User: The target is an aldolase from Gammaproteobacteria: MLFHLALYRNNPRCKAVVHLHSTWSTALSCLQGLDSSNVIRPFTPYVVMRMGNVPLVPYYRPGDKRIAQDLAELAADNQAFLLANHGPVVCGESLQEAANNMEELEETAKLIFILR
The starting binder is a nanobody: QVQLQESGGGLVQAGGSLRLSCTTSGFTSDDALVSWFRQAPGEEREFVGEIVTDDDDTRYADSVKGRFTISRDNAKNTFYLQMNSLKTEDTAVYYCARLDDDGPVYVRGRYLGPWGQGTQVTVSS

The two are predicted to dock like this:
């Protein structure tokens, strides 16, 4: 199952899915020691209030069925996800909302690196 | 890069049948979403139907349900749209689209491009 469909089928607010290999978010996904329940929680509390938590999801290789299974379990409670060593996935109620959330996640990831 | 080639269009009388093909070039994983869309002159492009390759689950627009069938070959490189009981309202340019497992964007019932040239289907009365 495509991980895009796992999100669509399991989150009724998810009408659009954006996945990118954006620079700062991808770099964040490669760090060790992240809080797997929320990769951005300790550094940007007001952004967490806007976007919610961003869980870290294992990403063994493209096409691995476990990626979609993990996302299906997380989909109901989350709008953004960071695939470990790969990149971000973001939902929105529209394409514009998903794109805006992706941009916000990328800027948040950049700030995490700058503020360390 | 991934390319899409639609073929099999033509002129057909109402009540007739036609089979369209969509060939994707390049490699993909076993998992894909393949969708068919159509666009009549002066109209927006509309969803026709889709197939998910991992379980062959299909979904169709109400306007074609029961008349159109989507299938694929064993190599998962060619997808077919079988159109039966054709009506003049089915006259349109038909497009296919493919989303692979690492694809950048999914919008339910909508594919944003890039689009191919499509294949013209003309149904005469």
């Amino acid at each position: 199952m495509l991980f895009h469909l796992a999100l669509y089928r399991n989150n009724p607010r998810c009408k659009a899915v954006v996945h990118l290999h954006s620079t700062w978010s991808t770099a964040l996904s490669c760090l060790q020691g992240l809080d797997s329940s929320n990769v951005i929680r300790p550094f940007t509390p007001y952004v967490v209030m806007r976007m919610g938590n961003v869980p870290l999801v294992p990403y063994y290789r493209p096409g691995d069925k476990r990626i979609a299974q993990d996302l299906a379990e997380l989909a109901a409670d989350n709008q953004a996800f960071l695939l470990a060593n790969h990149g971000p996935v973001v939902c929105g109620e529209s394409l514009q909302e998903a794109a805006n959330n992706m941009e916000e996640l990328e800027e948040t990831a950049k700030l995490i690196f700058i503020l360390r | 890069q991934v390319q899409l080639q639609e073929s099999g269009g033509g002129l057909v009388q109402a009540g007739g049948s036609l089979r369209l093909s969509c060939t994707t070039s390049g490699f993909t994983s076993d998992d894909a979403l393949v969708s068919w869309f159509r666009q009549a002159p002066g109209e927006e492009r509309e969803f026709v139907g889709e197939i998910v390759t991992d379980d062959d689950d299909t979904r169709y627009a109400d306007s074609v349900k029961g008349r159109f069938t989507i299938s694929r070959d064993n190599a998962k490189n060619t997808f077919y749209l079988q159109m039966n009981s054709l009506k003049t309202e089915d006259t349109a340019v038909y497009y296919c689209a493919r989303l692979d497992d690492d694809g950048p964007v999914y919008v339910r019932g909508r594919y944003l491009g890039p689009w191919g040239q499509g294949t013209q289907v003309t149904v005469s009365s």
Where is the site?

Model: It takes in the target's N-terminal stretch from Met1 to Arg9, a strand from Lys15 to His19, and nearby Leu20, Pro62, Gly63, Lys65 and Leu95. Every structure and binding outcome here is predicted, and none is measured. Numbering runs sequentially along each chain, not by an antibody scheme.

User: What does swapping the nanobody's Gly103 to Asp do?

Model: Predicted binding is stronger, so this becomes the incumbent, the best design so far. The starting nanobody cannot be placed reliably, whereas Asp103, in CDR3, hydrogen-bonds through its backbone to target His4. The side chain may help indirectly, by making the loop less flexible.

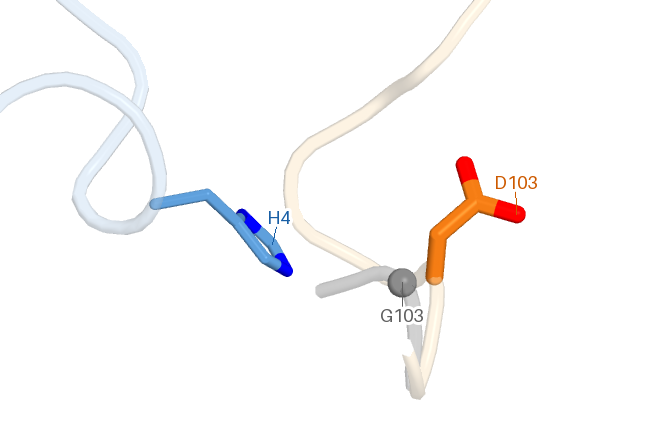
Gly103 to Asp beside target His4, with the old residue gray, the new orange and the target's blue. Only one of the repeated predictions is pictured each time, with dashes for its possible hydrogen bonds; the text follows the consensus of the predictions, so the two can differ.

User: What about Leu33 to Tyr in CDR1, with Asp54 to Lys in CDR2?

Model: The pair scores far below the incumbent, and its placement is uncertain. Leu33 normally rests against target Leu5, while Asp54 touches target Met1 and hydrogen-bonds to its backbone. Either the added bulk or the reversed charge could be responsible.

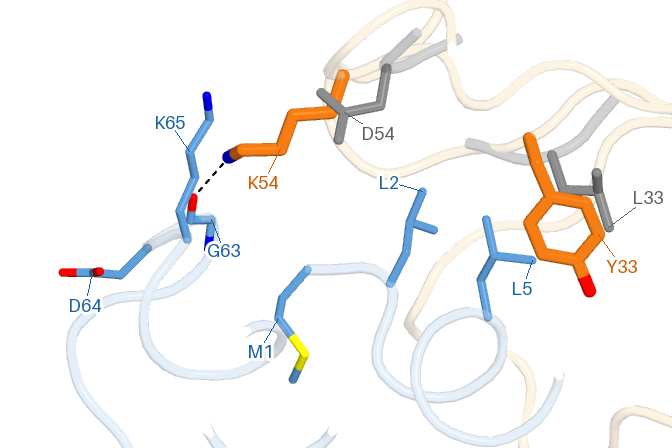
Leu33 to Tyr and Asp54 to Lys near target Met1, Leu5 and Lys65.

User: And Asp57 to Tyr with Pro104 to Phe?

Model: This step is predicted to impair binding. In the incumbent, Asp57 in CDR2 forms a salt bridge with target Arg9, and Pro104 pairs backbone to backbone with target His19. The variant has no dependable pose; losing the acid may matter, but so may the new ring at 104.

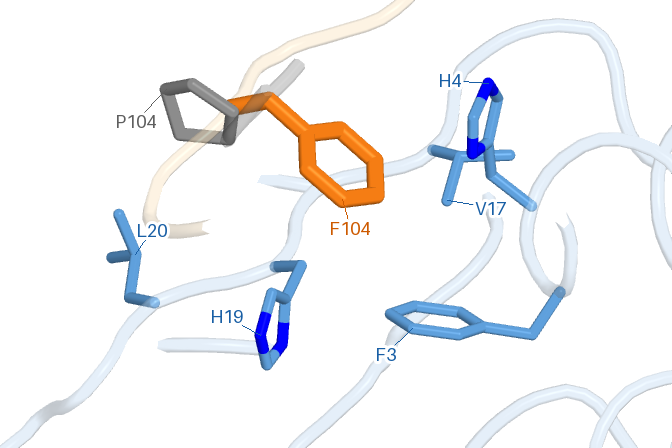
Pro104 to Phe among target Phe3, His4, His19 and Leu20.

User: How does Val52 to Tyr with Pro104 to Ile fare?

Model: Predicted binding is much weaker, with no clear docking arrangement. Val52 in CDR2 shares target Leu5 with the binder's Leu33, and tyrosine may be too large there. Isoleucine could also disturb the backbone bond to target His19.

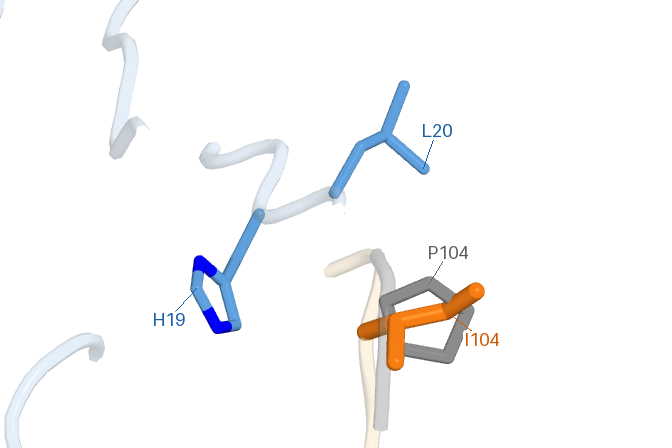
Pro104 to Ile beside target His19 and Leu20.

User: What happens with Pro104 to Tyr alone?

Model: It scores below the incumbent. The pose containing the bond to target His19 is no longer trustworthy. As a lone swap, it suggests that a large aromatic ring suits this position poorly.

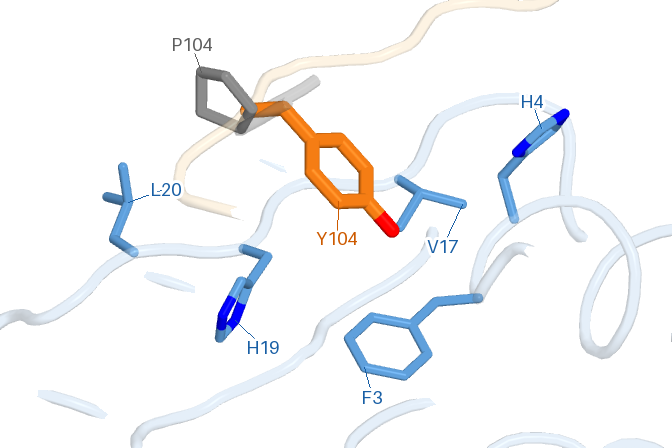
Pro104 to Tyr near target Phe3, Val17, His19 and Leu20.

User: And Asp54 to Trp with Val105 to Glu?

Model: Predicted binding is weaker, and the placement is doubtful. Tryptophan removes the carboxylate that bonds to target Met1, while glutamate puts a charge where valine grazes the nonpolar target residues Val17 and Leu95. Either could be costly.

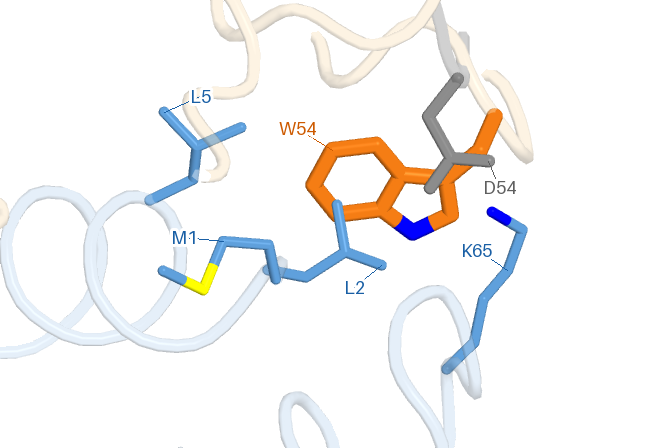
Asp54 to Trp near target Met1, Leu2, Leu5 and Lys65.

User: What about Asp102 to Gly with Arg108 to Pro, both in CDR3?

Model: They are predicted to improve binding greatly, and both join the incumbent. Position 102 has no consistent target contact before or after. Proline stays against target Tyr8 but gives up arginine's hydrogen bond to it, along with the backbone pairing with target Lys15. Meanwhile, the binder's Val105 settles against target Leu95, and its Val107 against target Ala16. A flexible glycine and a rigid proline may reshape the loop for better packing, though neither can be credited alone.

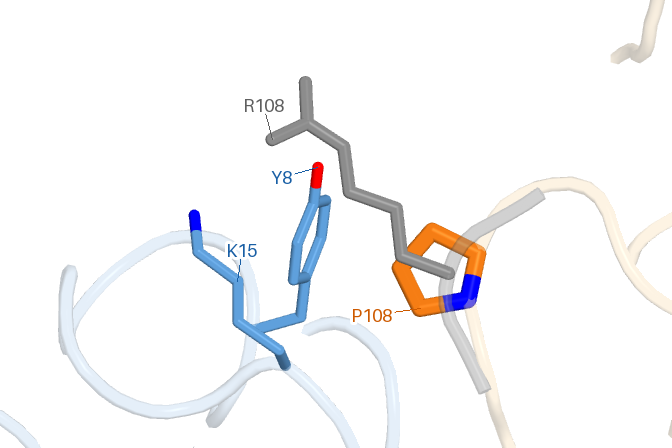
Arg108 to Pro beside target Tyr8 and Lys15.

User: How about Leu99 to Ile with Asp103 to Lys?

Model: This step scores far below the new incumbent and leaves the pose unresolved. Leu99 in CDR3 lies against target Leu2, a fit that isoleucine's different branching might spoil. Lysine also reverses the charge where the binder's backbone meets target His4.

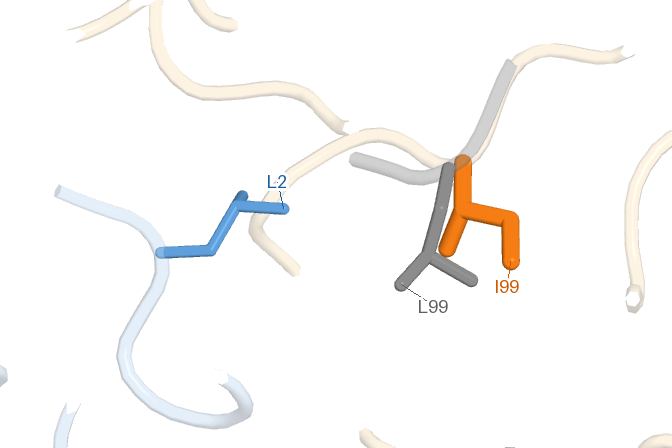
Leu99 to Ile beside target Leu2, with the variant overlaid on the earlier design's pose.

User: And Asp54 to Val with Pro108 to Phe?

Model: Predicted binding is far weaker. Valine still touches target Met1 but cannot keep the salt bridge that the incumbent's Asp54 now makes with target Lys65. Phenylalanine contacts target Tyr8 and restores the backbone pairing with target Lys15, yet the binder's Val105 and Val107 lose their packing. That pairing seems unable to offset the losses.

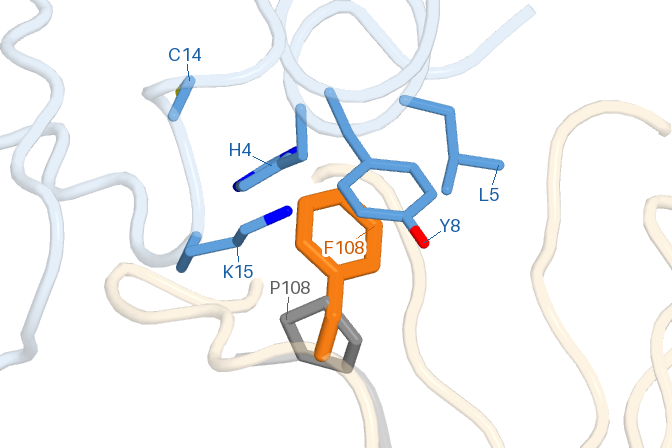
Pro108 to Phe near target Leu5, Tyr8 and Lys15.

User: What does Pro104 to Glu do?

Model: It scores about level with the incumbent, which keeps its proline. Glutamate preserves the backbone bond to target His19 and adds contact with target Leu20, for no clear gain. Proline itself therefore seems dispensable here.

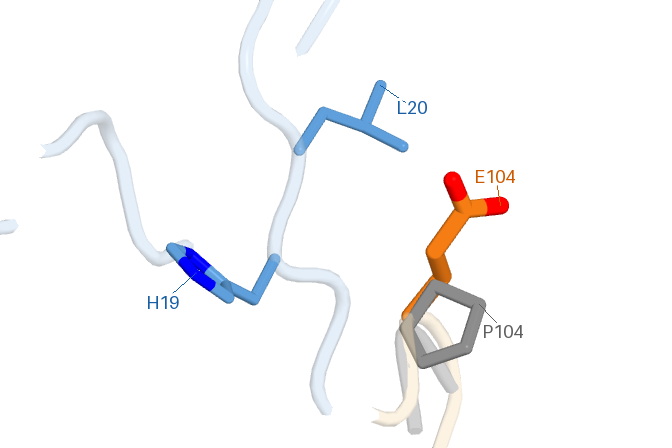
Pro104 to Glu beside target His19 and Leu20.

User: And Asp101 to Leu with Pro104 to Phe?

Model: Together they are predicted to impair binding severely, and no reliable pose emerges. Asp101 only brushes target Leu2, Phe3, His4 and Gly63, so its contacts explain little. An aromatic ring at 104 is again a suspect, though the effects cannot be separated.

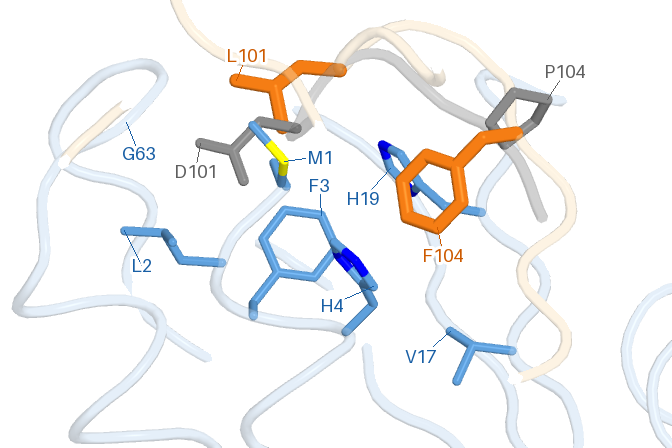
Asp101 to Leu and Pro104 to Phe near target Phe3, His4, His19 and Gly63.

User: What about Asp31 to Tyr with Asp54 to Ile?

Model: The variant scores far below the incumbent and cannot be placed with confidence. Asp31, in CDR1, and Asp54 both touch target Met1 and form salt bridges with target Lys65. Asp31 also contacts target Leu2 and bonds to the backbone of Met1. Removing both acids probably leaves that lysine without a countercharge.

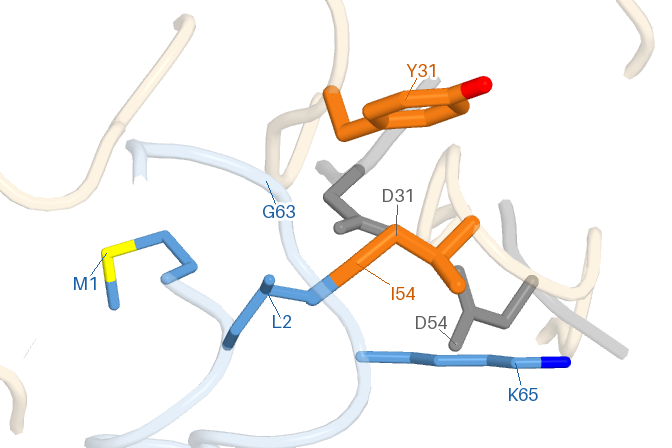
Asp31 to Tyr and Asp54 to Ile near target Met1, Leu2 and Lys65.

User: How does Asp54 to Asn with Pro108 to Gly fare?

Model: Predicted binding is much weaker, with the docking uncertain. Asparagine resembles aspartate in shape but lacks the charge to pair with target Lys65. Glycine removes the ring that meets target Tyr8 and may loosen the loop.

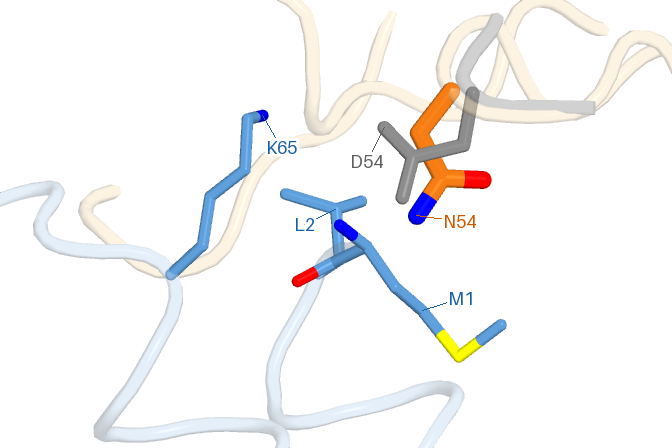
Asp54 to Asn near target Met1, Leu2 and Lys65, with the variant overlaid on the earlier design's pose.

User: And Pro104 to Glu with Leu112 to Phe?

Model: This step scores above the incumbent, and both swaps carry forward. Glu104 again bonds to target His19 and touches target Leu20. Leu112, in CDR3, has no lasting target contact, but phenylalanine reaches target Leu95, while the binder's Val105 loses hold of it. Since Glu104 alone changes little, the larger hydrophobic ring probably supplies the gain, at least in this combination.

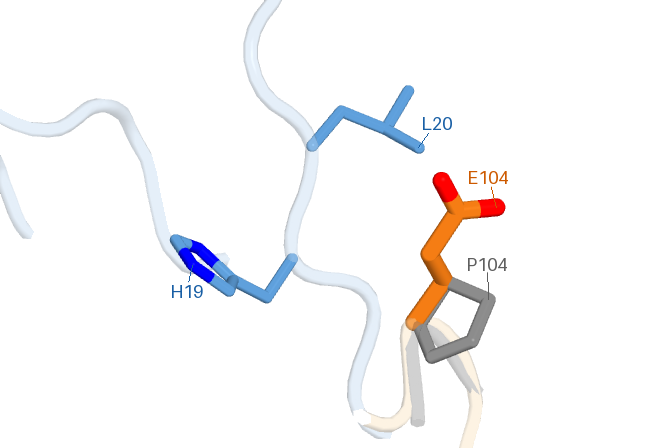
Pro104 to Glu with target His19 and Leu20.

User: What does Asp31 to Tyr do on its own?

Model: It is predicted to impair binding. Tyrosine lies against target Met1 and Lys65 but loses the hydrogen bond to the former's backbone and the salt bridge to the latter. Elsewhere, the binder's Val105 regains target Leu95, and its Leu33 parts from target Leu5. Packing at 31 appears a poor substitute for charge pairing.

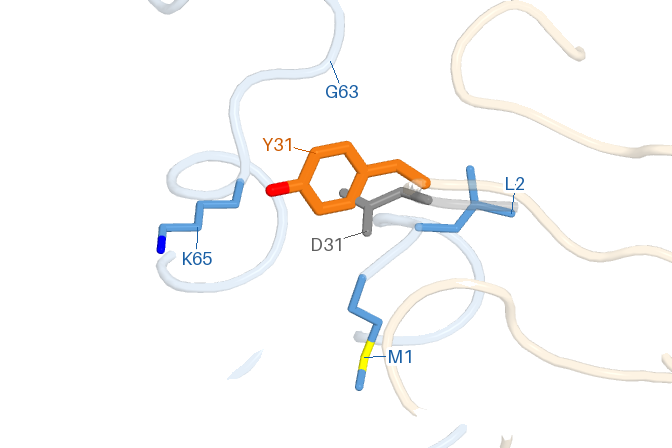
Asp31 to Tyr near target Met1, Leu2, Gly63 and Lys65.

User: Which design is best overall?

Model: It combines Asp102 to Gly, Gly103 to Asp, Pro104 to Glu, Arg108 to Pro and Leu112 to Phe. Its predicted binding is far stronger than the starting nanobody's, and its interface is modelled with confidence.
Its sequence is: QVQLQESGGGLVQAGGSLRLSCTTSGFTSDDALVSWFRQAPGEEREFVGEIVTDDDDTRYADSVKGRFTISRDNAKNTFYLQMNSLKTEDTAVYYCARLDDGDEVYVPGRYFGPWGQGTQVTVSS

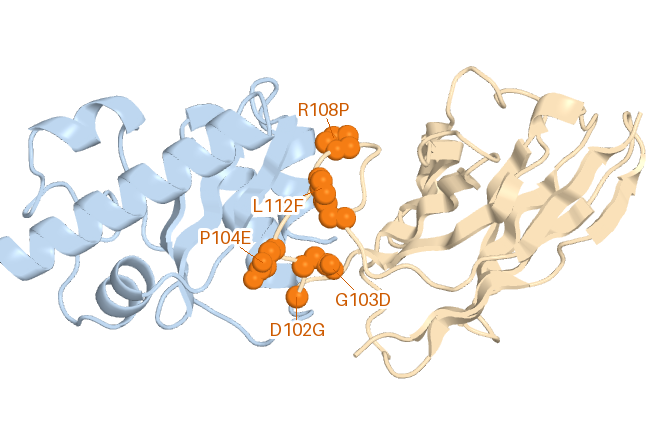
The whole final complex, with the target pale blue, the binder pale orange and side chains that differ from the start as orange spheres.

User: What does this target want from a binder?

Model: The predictions favor acids facing its positive charges: binder Asp31 at target Lys65, and binder Asp55 and Asp57 at target Arg9. Binder Asp54, beside target Met1, also looks worth keeping, though it is never swapped alone.

They also favor hydrophobic side chains on the nonpolar patches: binder Leu33 and Val52 on target Leu5, binder Leu99 on target Leu2, and binder Val107 and Phe112 on target Leu95. The binder's Tyr106, never varied, spans target His4, Leu5, Tyr8 and Val17.

CDR3 grips the target strand through backbone bonds, from binder Glu104 to His19 and from binder Tyr106 to Val17, while its Asp101 and Asp103 bond to target Gly63 and His4, respectively. The favored loop combines Gly102 with Pro108, the latter against target Tyr8, and accepts proline or glutamate at 104.

The predictions argue most directly against tyrosine at binder positions 31 and 104. Paired swaps suggest, less firmly, avoiding other bulky hydrophobic residues at 104, large rings at 33 and 52, and the removal or reversal of interface acids.